# Residue replacements in a minibinder against an archaeal FeS cluster biogenesis protein

The surface this binder covers is built mostly from β-strands, with exposed aromatic and aliphatic side chains flanked by charged residues and loops. It belongs to an FeS cluster biogenesis domain-containing protein from a Thermoprotei archaeon. All structures and binding effects described here are inferred by computation, and none is measured.

Target sequence: MKVEASREFLEELAKRNVKAVRVRLVEEVHEWTMCCAGDACVVVPKVVVEEGAGERLRFQVDGLEVYVSDEVASRAEGVIKLVVERGELRVIGVRLEAAYDVKSAYRQELPQWS

Starting binder, a helical chain of 87 residues: SLSIKELEIIIAEGFKKVEKENIEEFARIVVKEVRKEDISKKELKKMLKSVYKKLVKEVKSPEEREELKHAFLEFIAFVYLYFNNAQ

Here is the predicted structure of the unmutated complex.
Amino acid sequence: MKVEASREFLEELAKRNVKAVRVRLVEEVHEWTMCCAGDACVVVPKVVVEEGAGERLRFQVDGLEVYVSDEVASRAEGVIKLVVERGELRVIGVRLEAAYDVKSAYRQELPQWS
Amino acid sequence: SLSIKELEIIIAEGFKKVEKENIEEFARIVVKEVRKEDISKKELKKMLKSVYKKLVKEVKSPEEREELKHAFLEFIAFVYLYFNNAQ
Repeated sequence: MKVEASREFLEELAKRNVKAVRVRLVEEVHEWTMCCAGDACVVVPKVVVEEGAGERLRFQVDGLEVYVSDEVASRAEGVIKLVVERGELRVIGVRLEAAYDVKSAYRQELPQWS
Repeated sequence: SLSIKELEIIIAEGFKKVEKENIEEFARIVVKEVRKEDISKKELKKMLKSVYKKLVKEVKSPEEREELKHAFLEFIAFVYLYFNNAQ
């Protein structure tokens, strides 16, 4: 697995005086509670870029330290690229799948990660 | 530019026409339009709830409601996925 960063990404972090970032996977849980539809949960992964170290895999990209979680690395499609999209720090090159669960009458609870 | 109400109608009508195997691609199109109109995630969630309300009004049986629920949940899962992550 290789890590790249766009010029815009590197410039944004330099502006913030940030020397290290970590790339990890979080799950967002969205409850869908329409009175006539019953209860359901939509579970959506999100790859996030956070300031600071903390994940097991280390990379160097033009003076920036990039730490990548095992979860992100296992889903990488060869190269992941750190970019700026619509003013936000984003990651491309990670394979992701979303899911939903329909809650039963005896309610199945999932962890909240949003 | 399109208003939120116009988008709701367009999405509801498009969803009624989409085949099950094309739900993912339809979600990509919806996210592209939502991003073009600079709609926030909070506004997107409200808009999708309104779309579901429009769709469920036309359902006559419990079986049709169950089918709609599962198809719509799959659709919004892809919408949130593509809204959350770079493509």

Binder helix 3 lies against target W32 and M34. Helix 4 runs from target A37 and Y100 across V42 and V44 toward K46 and L96, while helix 2 approaches target R86. Each trial is compared with the working design, meaning the best so far.

## Trial 1: K49Y/F78Q/F83W

With K49Y in helix 3 and F78Q/F83W in helix 4, the modelled interface improves. Binder position 49 rests against target W32 as either lysine or tyrosine, position 78 has no lasting contact, and position 83 only grazes target R90. A ring may suit W32, but these unchanged contacts do not explain the gain or single out a replacement. All three enter the working design.

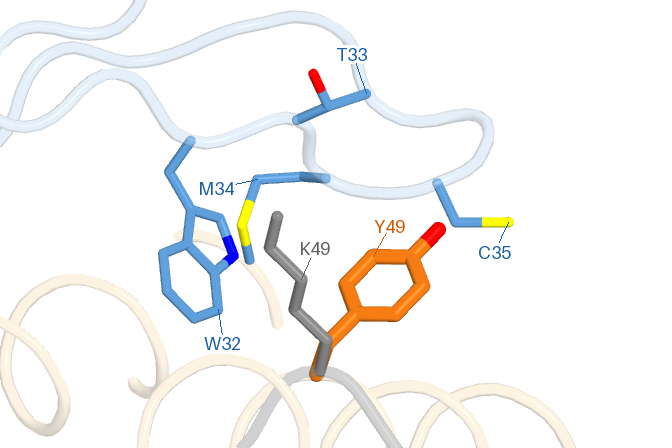
K49Y beside target W32, T33, M34 and C35, with the old side chain gray, the new one orange and the target's residues blue. Here and below, any dashes link polar atoms that lie close in one sampled model; the description keeps to bonds found in a majority of the models.

## Trial 2: I76L/L81M/N85R/A86G

These replacements in helix 4 and the following loop are expected to give a much weaker binder, with no reliable placement on the target. In the working design, I76 touches target W32 and V42, L81 sits among V44, P45 and L96 through A98, and A86 meets R90. Binder N85 hydrogen-bonds to the backbone of target P45 and V47, which a long arginine might struggle to reproduce. No single cause is isolated, and the set is dropped.

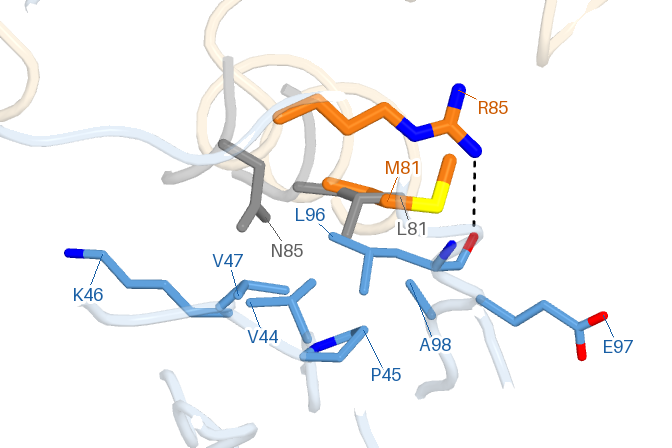
L81M and N85R with target V44 through V47 and L96 through A98.

## Trial 3: Y80F/L81K/A86G

The modelled interface deteriorates sharply, leaving the binding position uncertain. Y80F removes a hydroxyl from the helix 4 ring that lies against target H30, W32 and V44, and A86G makes the tail more flexible. L81K brings a charge to the largely nonpolar patch around target V44, P45 and L96. That seems the likeliest problem, though it is not tested alone. Nothing is kept.

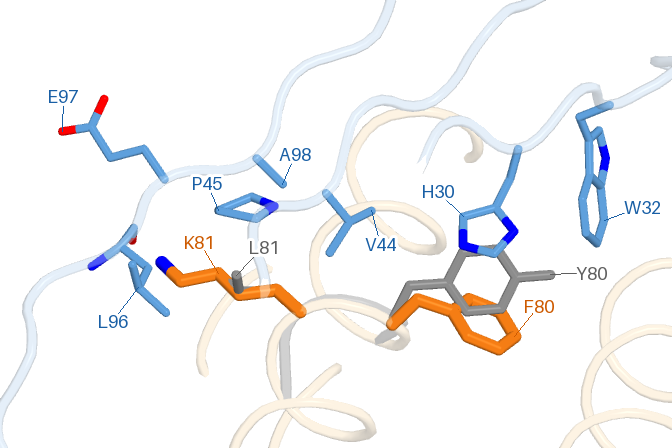
L81K and Y80F, overlaid on the earlier design's pose, near target H30, W32, V44, P45 and L96.

## Trial 4: Y52W

This helix 3 variant is expected to be a stronger binder. Tyrosine touches target M34, whereas tryptophan also reaches C35 and A37, so the larger ring probably covers this hydrophobic stretch better. Binder R65 also gains contact with target A37 and a hydrogen bond to the C36 backbone, while binder L81 loses target A98. W52 joins the working design.

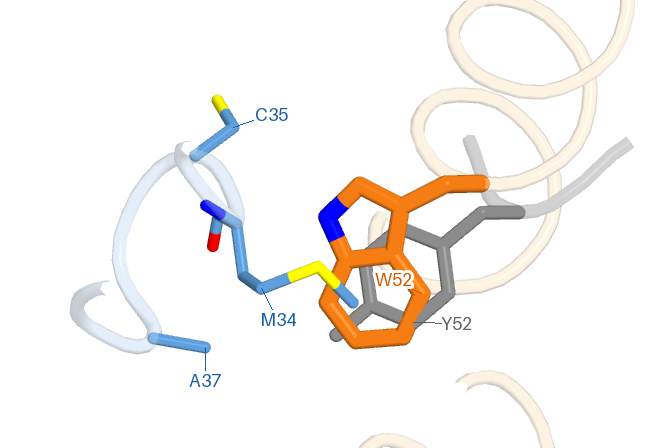
Y52W beside target M34, C35 and A37.

## Trial 5: K45R/K69L/Y80T/N84L

Combining K45R in helix 3 with three helix 4 replacements improves the modelled interface. Like the lysine before it, R45 hydrogen-bonds to the target E31 backbone and leans on W32. Binder L69 gives up a hydrogen bond to the target A37 backbone but stays against M34, A37 and V102, nonpolar neighbours that plausibly suit leucine.

Binder T80 keeps target V44 and loses the tyrosine's contacts with H30 and W32. Binder L84 trades a hydrogen bond to target E28 for packing against E28 and V44. Meanwhile, binder I76 shifts from target V42 to M34. The credit cannot be divided, and all four replacements carry forward.

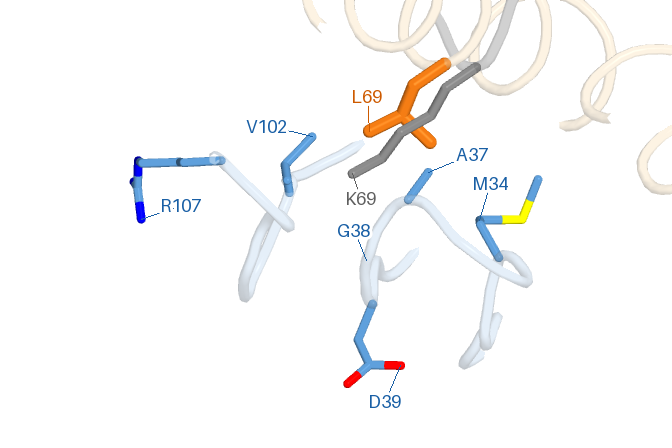
K69L near target M34, A37, V102 and R107.

## Trial 6: Q87R

Replacing the binder's last residue leaves the modelled interface about as good as before. Glutamine brushes target E85 and I92, while arginine settles against E85 without forming a salt bridge. A flexible chain end may gain little from such a contact. Q87 stays.

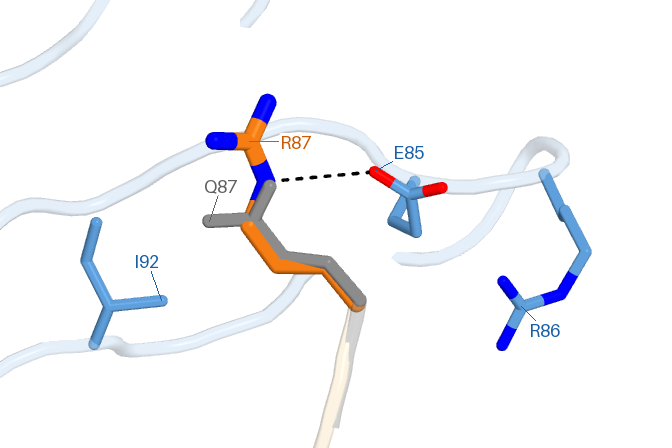
Q87R near target E85, R86 and I92.

## Trial 7: K41R

Predicted binding is essentially unchanged. Either side chain at this helix 3 position forms a salt bridge with target E28, though arginine also comes close to the positive K46. The two appear to do the same job, and the working design keeps lysine.

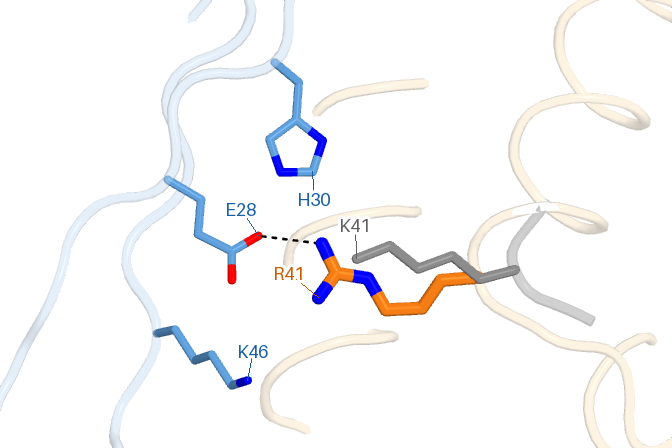
K41R with target E28, H30 and K46.

## Trial 8: Y49E/P62E/R65K

This variant is expected to bind about equally well. In helix 3, E49 still touches target W32 but lacks the tyrosine's hydrogen bond to the T33 backbone. In helix 4, position 62 remains clear of the target, and K65 bonds to the target C36 backbone where arginine reaches those of Y106 and Q108. These positions seem tolerant, unless gains and losses cancel. The set is not adopted.

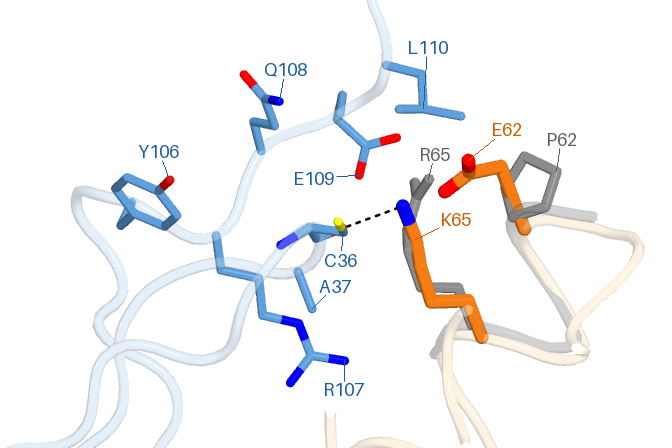
R65K and P62E near target C36, A37 and Y106 through L110.

## Trial 9: H70F/A77Y/T80D

With these helix 4 replacements, the modelled interface deteriorates severely and no dependable pose emerges. Binder H70 hydrogen-bonds to target Y100 through its side chain, which phenylalanine cannot do. A77 lies just short of target V42, V44, A98 and A99, where tyrosine may not fit, and D80 would put a charge against V44. Any of these could be responsible, and all are discarded.

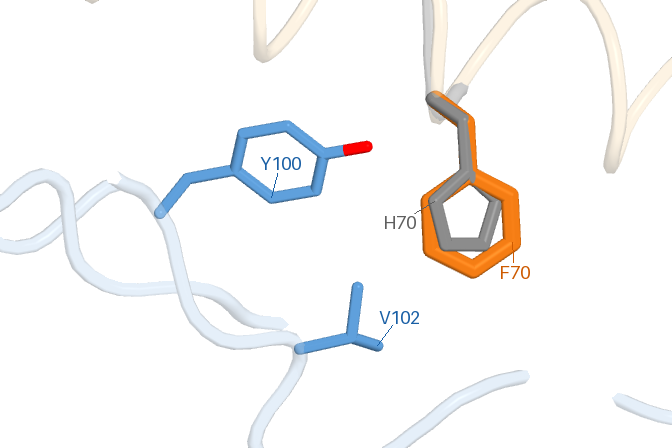
H70F, overlaid on the earlier design's pose, beside target Y100 and V102.

## Trial 10: R45M

This single replacement is expected to make a far weaker binder. Methionine still lies against target W32 but cannot make arginine's hydrogen bond to the E31 backbone. Binder W52 also loses a hydrogen bond to the target C35 backbone, and binder I76 loses M34. Since both lysine and arginine reach E31, a long hydrogen-bond donor probably helps hold helix 3 in place. R45 is retained.

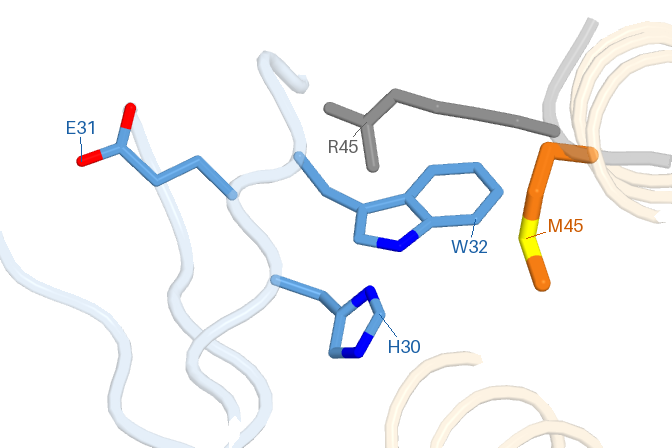
R45M beside target H30, E31 and W32.

## Trial 11: L84N

Restoring asparagine near the end of helix 4 makes no real difference to the modelled interface. It regains the hydrogen bond to target E28, gives up V44, and preserves both the K46 contact and the main-chain hydrogen bond to R90. This suggests N84L is not the main source of the gain in trial 5. Leucine remains.

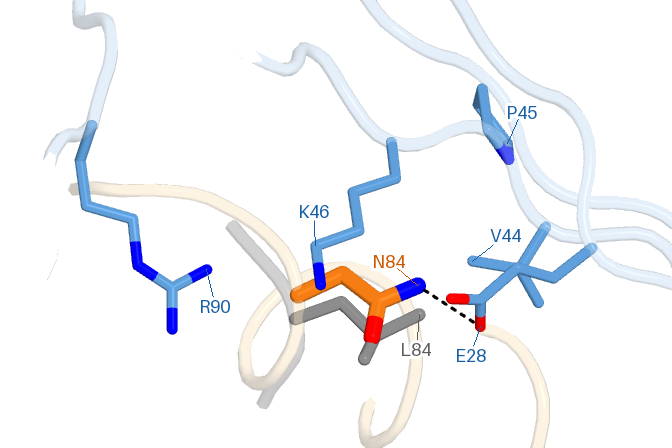
L84N among target E28, V44, K46 and R90.

## Trial 12: Y49E/R65K/A86P

The expected binding strength again holds steady. Binder E49 and K65 behave as in trial 8, touching target W32 and the C36 backbone respectively. In the tail, proline rests against target E85, which alanine only skims. The result supports some freedom at these positions, and the working design is unchanged.

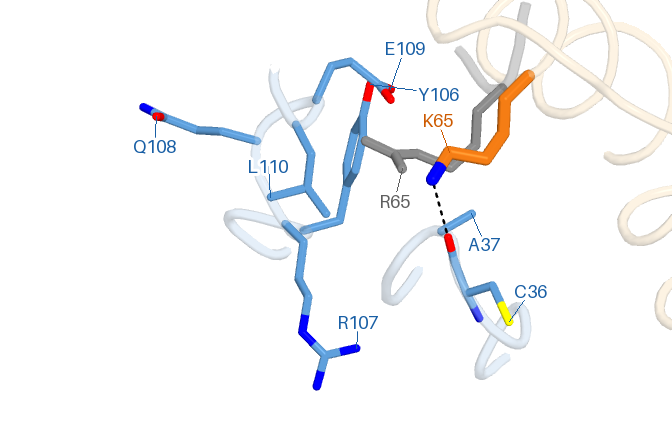
R65K near target C36, A37, Y106 and Q108.

## Trial 13: L84D

The modelled interface neither improves nor deteriorates appreciably. Aspartate sits close to the similarly charged target E28, yet keeps the K46 contact and the main-chain bond to R90. Nearby positive residues may offset the repulsion. Leucine, asparagine and aspartate all preserve that main-chain bond, which may explain their similar results. L84 stays.

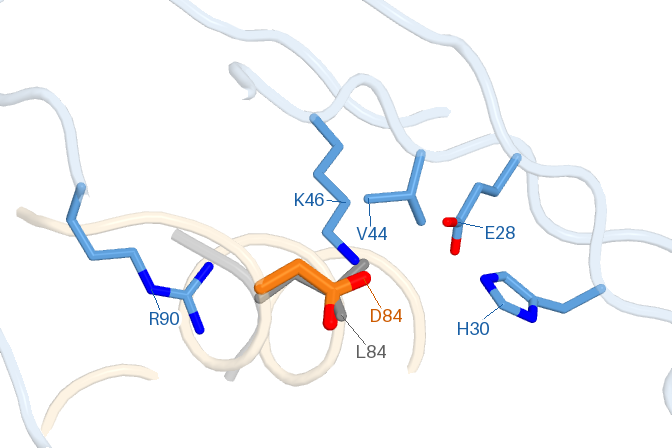
L84D with target E28, V44, K46 and R90.

## Trial 14: R45F/L81H/L84F

A much weaker binder is expected, and its placement is unreliable. Phenylalanine at binder position 45 cannot bond to the target E31 backbone, a loss that may be enough by itself, judging from trial 10. H81 also brings a polar ring to target V44 and L96, and F84 adds bulk beside E28 and K46. None is kept.

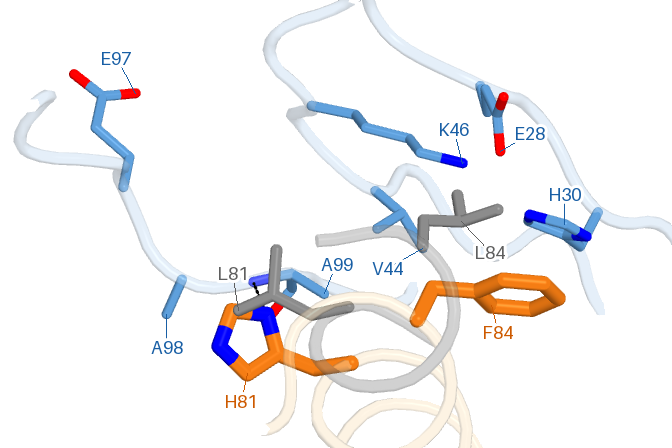
L81H and L84F near target E28, V44, K46 and E97 through A99.

## Trial 15: L69K/L73A/N85H

The modelled interface deteriorates greatly, with no trustworthy pose for this helix 4 variant. Lysine at position 69 is accommodated in earlier designs, so suspicion falls more on its companions. L73A shortens the side chain that lies against target M34, A40 and Y100, and N85H may disrupt the hydrogen bonds to the P45 and V47 backbone. The set is rejected.

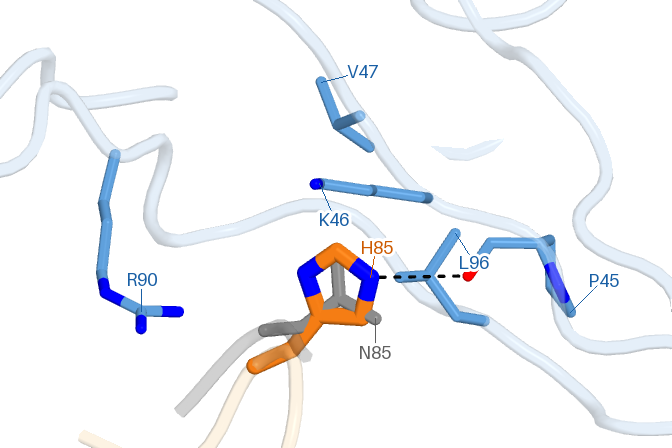
N85H near target P45, K46, V47, R90 and L96.

## Trial 16: R35E

Reversing this helix 2 charge is expected to give a weaker binder. Arginine lies against target R86 and near R90 despite their like charges, while glutamate forms a salt bridge with R86. That looks favorable, so the contacts do not explain the result. R35 stays.

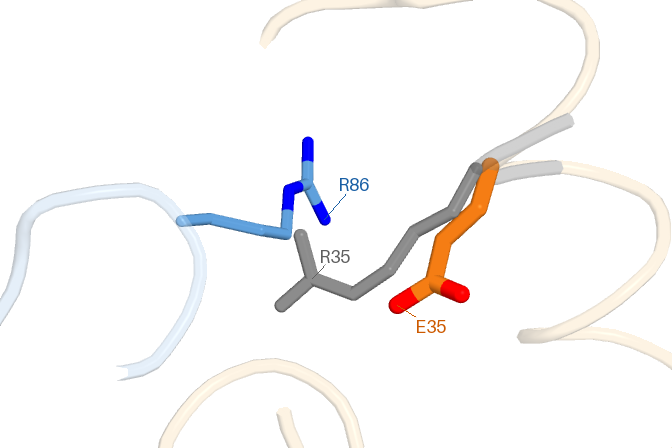
R35E beside target R86.

## Trial 17: S1G/R35L/L69K/L84N

Here the modelled interface deteriorates substantially. Binder position 1 stays away from the target, L35 loses contact with target R86, K69 recovers its hydrogen bond to the A37 backbone, and N84 bonds to E28. Binder I76 also loses target M34. Because L84N alone is neutral, R35L and L69K are the likelier causes, though neither is isolated. None carries forward.

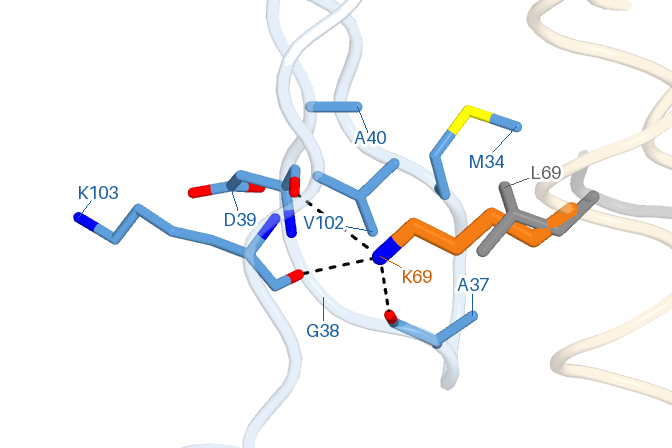
L69K near target M34, A37, A40 and V102.

## What the predictions favor on this target

The best design is the one from trial 5, carrying K45R/K49Y/Y52W/K69L/F78Q/Y80T/F83W/N84L. It has a confidently modelled interface and is expected to be a much stronger binder than the starting design.

Final sequence: SLSIKELEIIIAEGFKKVEKENIEEFARIVVKEVRKEDISKKELRKMLYSVWKKLVKEVKSPEEREELLHAFLEFIAQVTLYWLNAQ

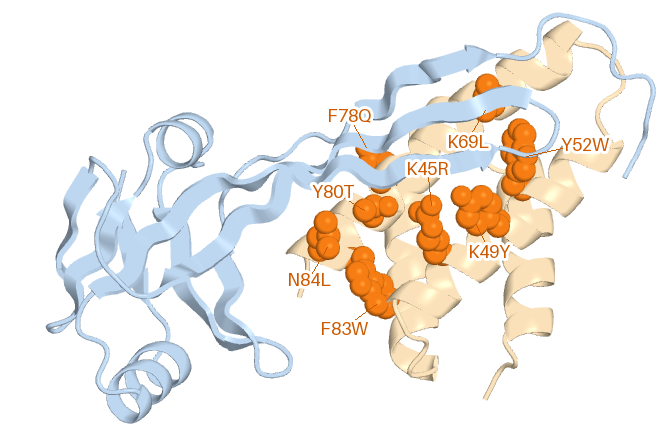
The whole final complex, with the target pale blue, the binder pale orange and side chains that differ from the start as orange spheres.

The predictions favor hydrophobic coverage of the target's strands, secured by hydrogen bonds to its backbone. Single replacements give the clearest guidance: tryptophan at binder position 52 over target M34, C35 and A37, a long donor such as arginine at 45 for the E31 backbone, and arginine over glutamate at 35.

Along helix 4, the favored pattern is nonpolar L69, F72, L73 and I76 around target M34, and L81 against V44 and L96. Small residues sit at binder positions 77 and 80, H70 bonds to target Y100, and N85 bonds to the P45 and V47 backbone. This pattern is less certain, as it rests on contacts and combined replacements. Binder positions 49, 62, 65, 84, 86 and 87 accept some variety, and 41 takes either lysine or arginine opposite target E28.

The predictions argue against removing the donor at position 45 and against assuming that a new salt bridge will help. More tentatively, they disfavor shrinking L73, enlarging A77, replacing H70 or N85, and placing charge against target V44.